The binder covers a face of the target built largely from beta strands, with aromatic side chains across the middle and charged residues around the rim. The target is a YwqK family antitoxin from Micrococcales, or possibly one domain of it, and the binder is an 84-residue helical miniprotein.

Target sequence: MSAVEHFDGEVKSGDAEYWYRSGRKKAEGRFADGLFTGTWTWWRDNGELLQQGAFVAGEQHGLWRRWHDTGALMDEGEWVHGKRSGEWTHYDKLGEVRRVVTHPAR

Starting binder sequence: DPGELLREFEAAEDDSQRNAVVTDQIWELVDAGYLSEEQARSLIRTMWPLSLESDDPKVQERLDRLWEGVARLHDAVMRRLAAQ

In silico complex, binder last:
Amino acid sequence: MSAVEHFDGEVKSGDAEYWYRSGRKKAEGRFADGLFTGTWTWWRDNGELLQQGAFVAGEQHGLWRRWHDTGALMDEGEWVHGKRSGEWTHYDKLGEVRRVVTHPAR
Amino acid sequence: DPGELLREFEAAEDDSQRNAVVTDQIWELVDAGYLSEEQARSLIRTMWPLSLESDDPKVQERLDRLWEGVARLHDAVMRRLAAQ
Repeated sequence: MSAVEHFDGEVKSGDAEYWYRSGRKKAEGRFADGLFTGTWTWWRDNGELLQQGAFVAGEQHGLWRRWHDTGALMDEGEWVHGKRSGEWTHYDKLGEVRRVVTHPAR
Repeated sequence: DPGELLREFEAAEDDSQRNAVVTDQIWELVDAGYLSEEQARSLIRTMWPLSLESDDPKVQERLDRLWEGVARLHDAVMRRLAAQ
């Protein structure tokens, strides 16, 4: 077993969890009408966080973060209507700001 | 820089990070007039759930085709626009 999913009829709906073959958590979140909704979290197979953020109707929305394979934050910023918006900050593996990219406000 | 997103795609460490880069590429294609918003949403809504089942080789092949197709189109379009 590598997943637990729930359905409303034939359509994915509700909480979902996924695991690596190792048994460690790979991803978790929710579906509504077959689409990603709410906060989704991904992990690396070493147990560290990989990526986290929310979806609205299958599109990325709100604050999103990614992490390096060391567990340090890699970048963060916002998605609005499925597009990056505003300032995105990128960090090196030592935690220092490497770059700030500004996207059009959405 | 027309090559930046392709380099990010190639550097991505897992499927969810690749999905995020390809989502950026899809929206740049919409902004450039090569995809409609409806086409973009359809691709994005298909791509993300597929990445959760990539242990199945048939699913991985579908996902690879989607990613590579978008990335190639995006690269060609961005290079064309940069040459104008």

Most of the contact comes from the binder's second and third helices. Each variant below is built on the running best and compared with it. All structures and binding effects here are computed, and none has been measured.

When Glu53Asn is introduced into the starting design, predicted binding holds steady. Binder Glu53, in helix 3, forms a salt bridge with target Lys12 but also sits near the like-charged Glu5. Asparagine only grazes those two and target Met1. Giving up an attraction and a repulsion together may roughly cancel out. The starting design remains the running best.

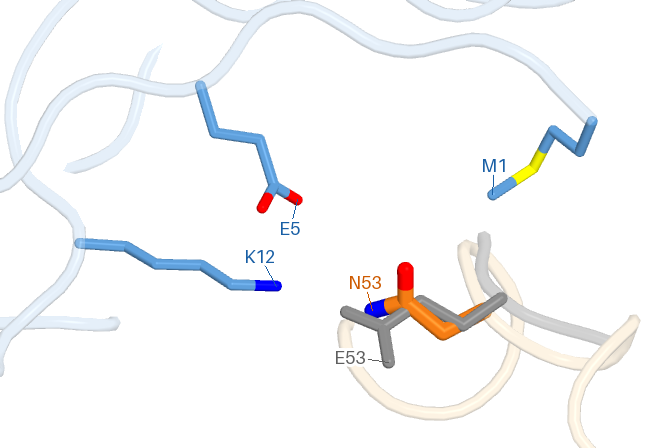
Glu53Asn near target Met1, Glu5 and Lys12, with the old side chain in gray, the new one in orange and target residues in blue. Only one of the repeated predictions is pictured each time, with dashes for its possible hydrogen bonds; the text goes by what most predictions agree on, which may be fewer bonds.

For the Arg45Lys variant, the interface is predicted to bind better. In helix 3, the binder's arginine lies against target Leu35 and Gly58 and hydrogen bonds to the Ala57 backbone. Lysine keeps the Gly58 contact and trades the others for packing and a salt bridge with target Glu59. That charge pairing may be what helps in this background. Arg45Lys is carried forward.

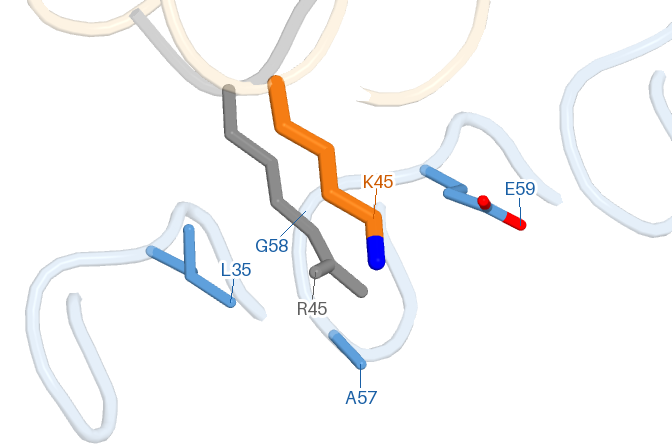
Arg45Lys with target Leu35, Ala57, Gly58 and Glu59.

The Thr23Ser variant is expected to lose affinity. Binder Thr23, in helix 2, rests against target Trp79. Serine lacks threonine's methyl group and gives up that contact, hydrogen bonding to target Gln60 instead. Several neighboring contacts also shift. The new hydrogen bond apparently cannot replace a snug nonpolar fit against the ring, so threonine stays.

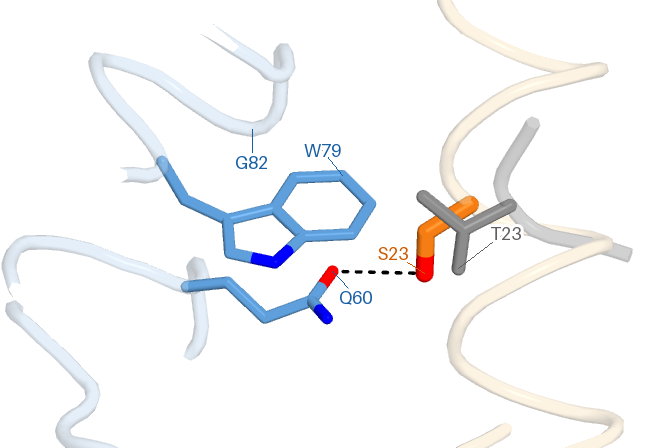
Thr23Ser with target Gln60, Trp79 and Gly82.

With Arg41Asp in place, the target is engaged far worse in the prediction. Binder Arg41, in helix 3, lies along target Glu59, forms a salt bridge with it and hydrogen bonds to the His81 backbone, despite the nearby positive charge of Lys83. Aspartate loses these interactions and puts a negative charge beside Glu59, while binder Lys45 also stops packing there. Turning attraction into repulsion probably explains much of the drop, and arginine is kept.

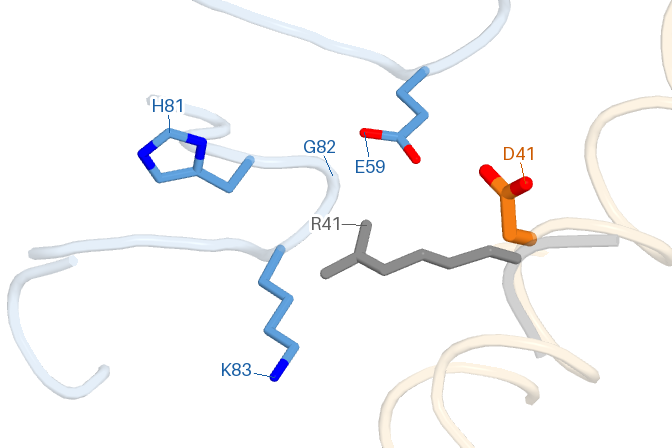
Arg41Asp with target Glu59, His81, Gly82 and Lys83.

When Glu53Leu is introduced, modelled binding declines. The binder's salt bridge to target Lys12 disappears, and leucine merely brushes Lys12 and Glu5. Asparagine gives up the same bridge at no evident cost, so the bridge alone cannot be the explanation. More likely, this charged edge suits a polar side chain and offers leucine nowhere to bury itself. Glu53 stays.

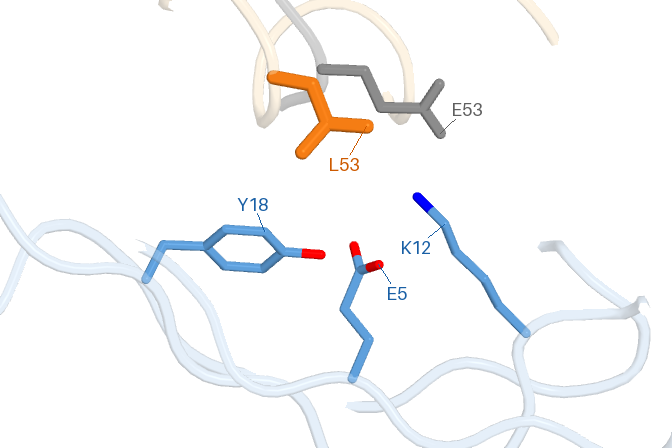
Glu53Leu with target Glu5, Lys12 and Tyr18.

For the Glu37Met variant, the computed interface binds worse. In the running best, binder Glu37 in helix 3 forms a salt bridge with target Lys83, whereas methionine finds no lasting contact. Binder Asp31 takes over the pairing with Lys83, but binder Arg41 loses its hydrogen bond to target His81. The replacement bridge seems a poor trade, and the substitution is dropped.

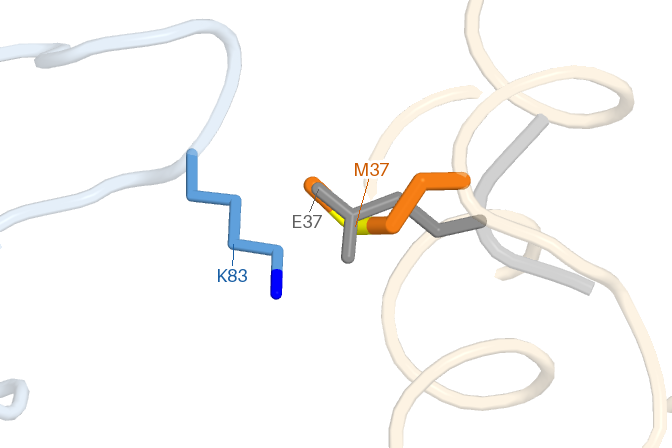
Glu37Met beside target Lys83.

The Glu37Arg variant is predicted to lose affinity. Where glutamate pairs with target Lys83, arginine sets one positive charge next to another. Binder Asp31 again picks up Lys83 and Arg41 again lets go of target His81. Since a neutral and a positive replacement both do worse, the acid itself probably matters at position 37, and it is retained.

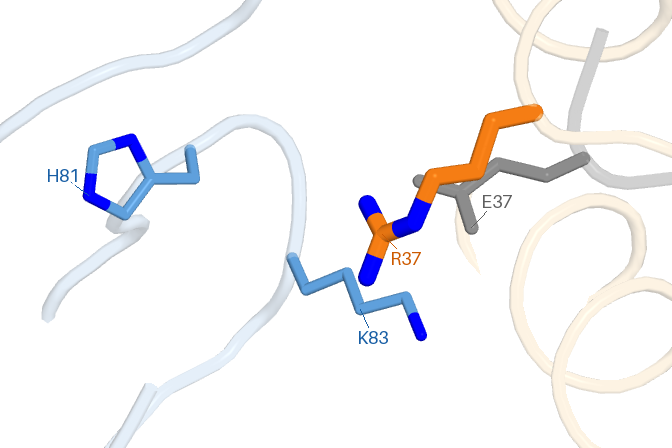
Glu37Arg with target His81 and Lys83.

With Leu52Asp in place, predicted engagement of the target is far worse. Binder Leu52, in helix 3, nestles among target Tyr18, Phe36 and Trp40. With aspartate, the binder cannot be placed with confidence, so there are no new contacts to interpret. A likely cause is the cost of stripping water from a carboxylate in an aromatic pocket. Leucine stays.

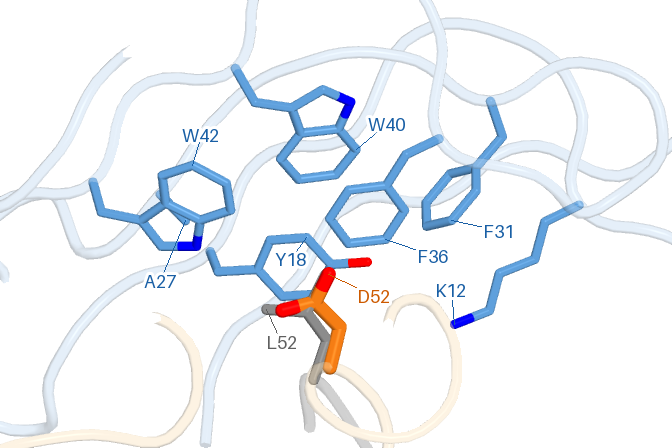
Leu52Asp among target residues including Tyr18, Phe31, Phe36, Trp40 and Trp42.

When Trp27Tyr is introduced, computed binding declines sharply. Binder Trp27, in helix 2, lies against target Lys83 and hydrogen bonds to the Gly82 backbone. Tyrosine touches both residues but misses the hydrogen bond, and binder Arg41 loses its bond to target His81. New salt bridges elsewhere do not make up the difference. The shape of the indole and the position of its NH appear to matter, so tryptophan is kept.

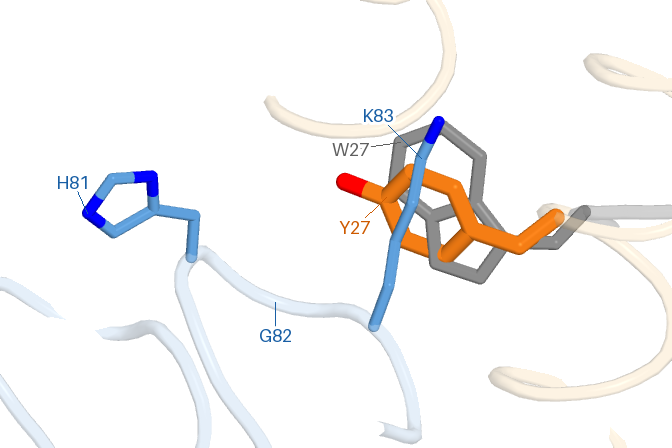
Trp27Tyr with target His81, Gly82 and Lys83.

For the Trp48Tyr variant, the modelled interface binds far worse. Binder Trp48, in helix 3, fills a site formed by target Phe36, Trp42, Phe55, Gln60 and Trp64. Tyrosine holds on to Phe55 alone, and contacts around the start of binder helix 2 rearrange. The smaller ring probably leaves the site underfilled, and the running best is unchanged.

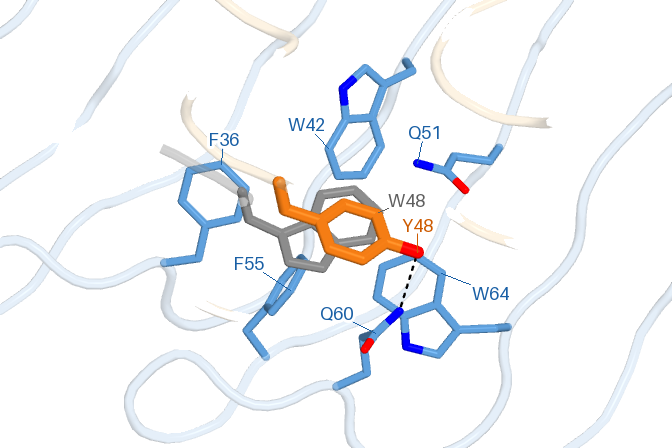
Trp48Tyr with target Phe36, Trp42, Gln51, Phe55, Gln60 and Trp64.

The Trp48Arg variant is expected to lose affinity, though less severely than the tyrosine variant. Arginine reaches target Phe36 and Phe55 and hydrogen bonds to the Gly58 backbone, but loses tryptophan's contacts with Trp42, Gln60 and Trp64. Its long, flexible side chain may recover part of the fit. Neither replacement covers the site as the indole does, so Trp48 stays.

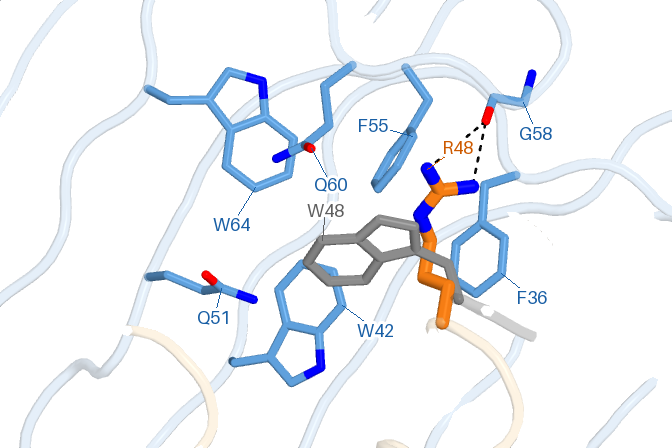
Trp48Arg with target Phe36, Trp42, Phe55, Gly58, Gln60 and Trp64.

With Val21His in place, the target is predicted to be engaged worse. Binder Val21, in helix 2, only just reaches target Arg66, and histidine makes no persistent contact with the target. So small a change in contacts does not explain the result, although an effect on the binder's own packing is possible. Valine is retained.

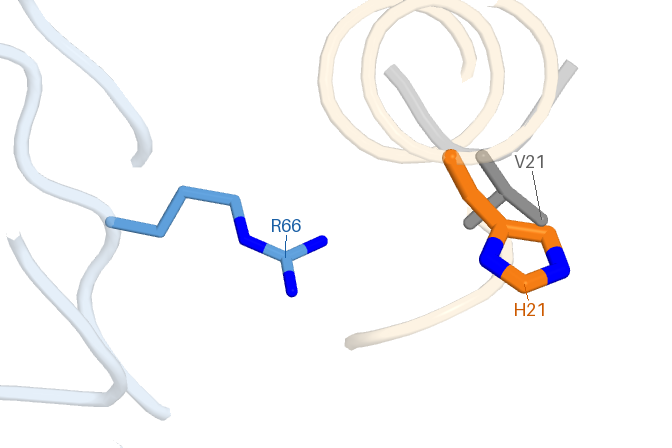
Val21His near target Arg66.

When Pro49Arg is introduced, predicted binding improves. Binder Pro49, in helix 3, sits against target Phe31 and Phe36, while arginine only skims Phe36, so local contacts do not account for the gain. Farther away, binder Asp14 replaces Glu13 as the partner of target Arg44, and binder Ser16 gains contact with target Leu50 and a backbone hydrogen bond to Arg66. Proline lacks the backbone NH used in helical hydrogen bonding, so removing it may let the helix settle differently. Pro49Arg joins Arg45Lys in the running best.

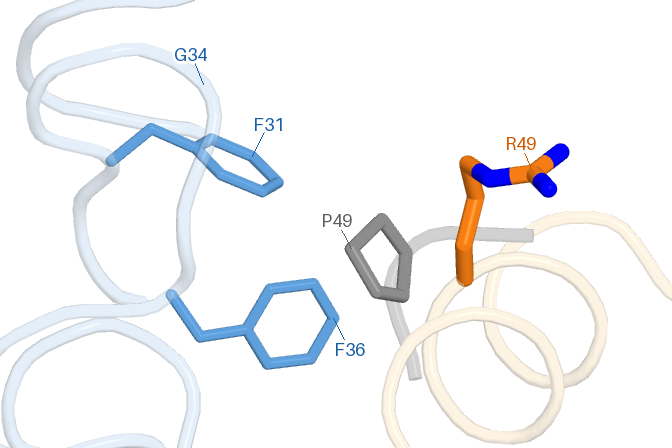
Pro49Arg with target Phe31, Gly34 and Phe36.

For the Ala20Ser variant, the computed interface binds about the same. Binder Ala20, in helix 2, is in slight contact with target Arg66 and Arg84, and serine hydrogen bonds to both. Those bonds may do little more than replace ones the groups would otherwise make with water. Alanine stays.

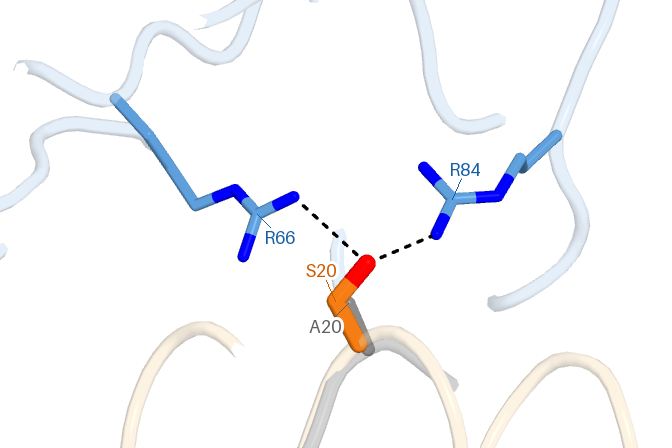
Ala20Ser with target Arg66 and Arg84.

The Ser16Ala variant is expected to keep roughly the affinity of the running best. Binder Ser16, in helix 2, touches target Leu50, hydrogen bonds to Gln51 and makes a backbone hydrogen bond to Arg66. Alanine fits against Leu50 and Gln51 without those bonds, and binder Gln17 loses contact with target Met74. A small side chain seems sufficient here, with or without a hydroxyl. The substitution is not adopted.

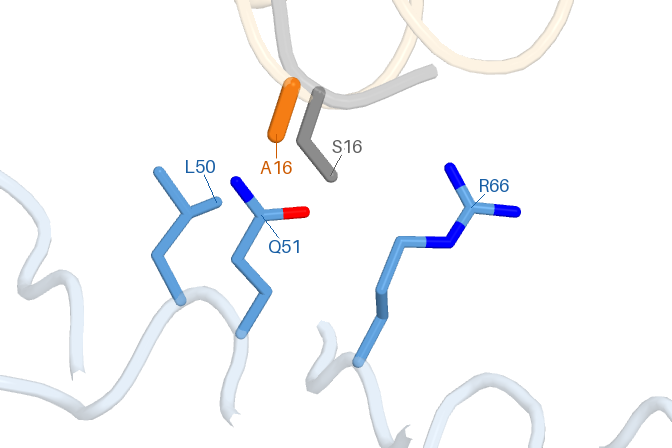
Ser16Ala with target Leu50, Gln51 and Arg66.

With Ala20Tyr in place, the target is engaged far worse in the model. Compared with alanine's light touch, tyrosine makes broad contact with target Arg66, Trp79, Arg84 and Trp88. However, binder Ser16, Gln17 and Glu37 lose their respective interactions with target Arg66, Met74 and Lys83. Given that serine is tolerated, the likely problem is bulk, with the ring wedging the surfaces out of alignment. Ala20 is kept.

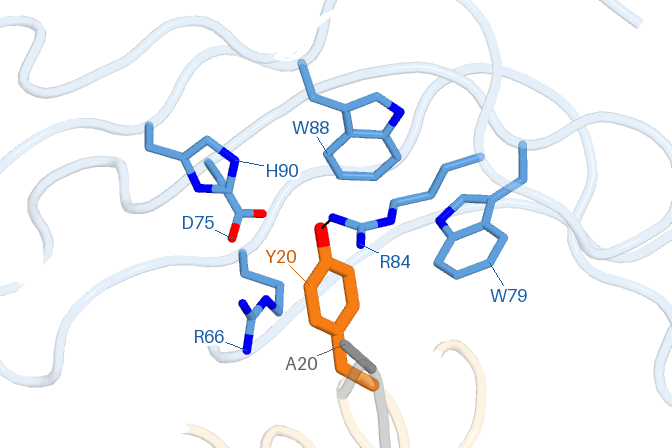
Ala20Tyr with target Arg66, Asp75, Trp79, Arg84, Trp88 and His90.

When Lys45Arg is introduced, restoring the original residue, predicted binding holds steady. In this background, binder Lys45 lies against target Gly58 and Glu59 without its earlier salt bridge. Arginine now makes that bridge and hydrogen bonds to the target's Ala57 backbone. Lysine's earlier advantage therefore seems to depend on context, and with Arg49 present either basic residue serves. Lys45 remains.

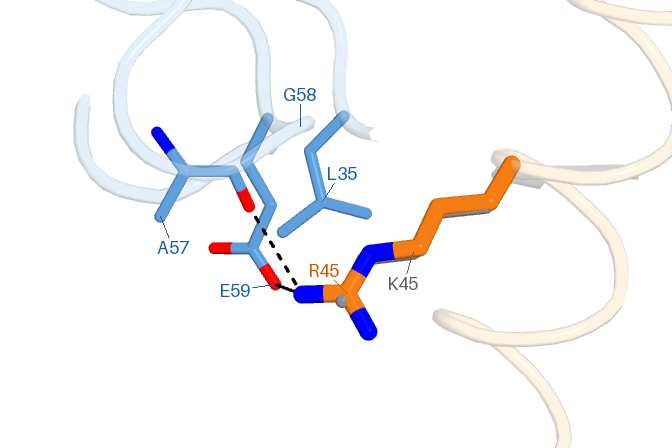
Lys45Arg with target Leu35, Ala57, Gly58 and Glu59.

For the Ser54Glu variant, the interface is predicted to bind no differently. Binder Ser54, in the loop after helix 3, just reaches target Lys26, whereas glutamate lies against it and forms a salt bridge. Binder Asp55 already pairs with that lysine in the running best, so another acid may have little to add. Serine stays.

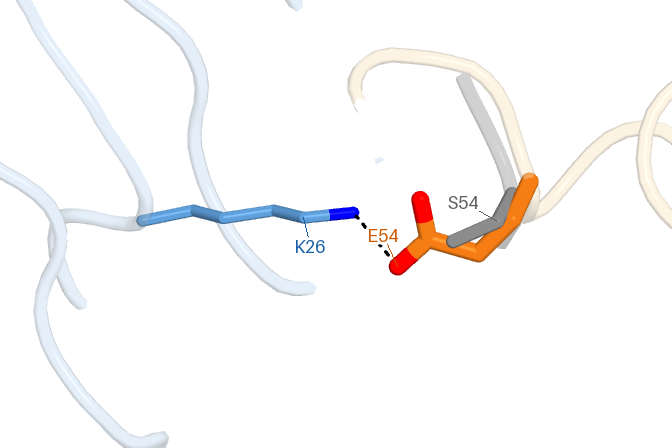
Ser54Glu beside target Lys26.

The best design overall is Arg45Lys + Pro49Arg. It is predicted to bind far better than the starting design, and its interface is modelled with confidence.

Final binder sequence: DPGELLREFEAAEDDSQRNAVVTDQIWELVDAGYLSEEQARSLIKTMWRLSLESDDPKVQERLDRLWEGVARLHDAVMRRLAAQ

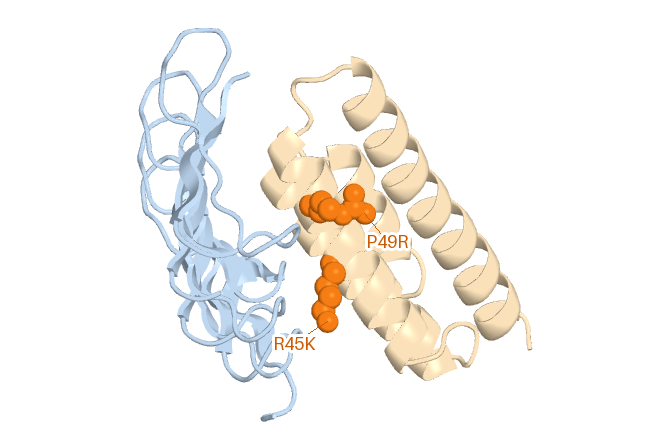
The final complex, with the target in pale blue, the binder in pale orange and the side chains that differ from the start as orange spheres.

For this target, the predictions favor well-fitted hydrophobic anchors on the aromatic face. Binder Trp48 fills the site around target Phe36, Trp42, Phe55 and Trp64, and binder Leu52 sits among target Tyr18, Phe36 and Trp40. On helix 2, they favor Trp27, which hydrogen bonds to the target's Gly82 backbone, and Thr23 against target Trp79. Tyrosine is a poor stand-in for either binder tryptophan.

Around those anchors, the predictions favor matched charges: binder Arg41 and a basic residue at 45 facing target Glu59, and binder Glu37 facing target Lys83. They also favor small side chains at binder positions 16 and 20, valine over histidine at 21, a polar residue at 53, and arginine over proline at 49, although the last benefit may come simply from losing the proline.

The changes they disfavor most are an acid at binder position 41 or 52, a large ring at 20, and tyrosine at 27 or 48. Extra polar contacts from positions 20 and 54 bring no clear predicted gain, so judge any new contact by what happens to the rest of the interface.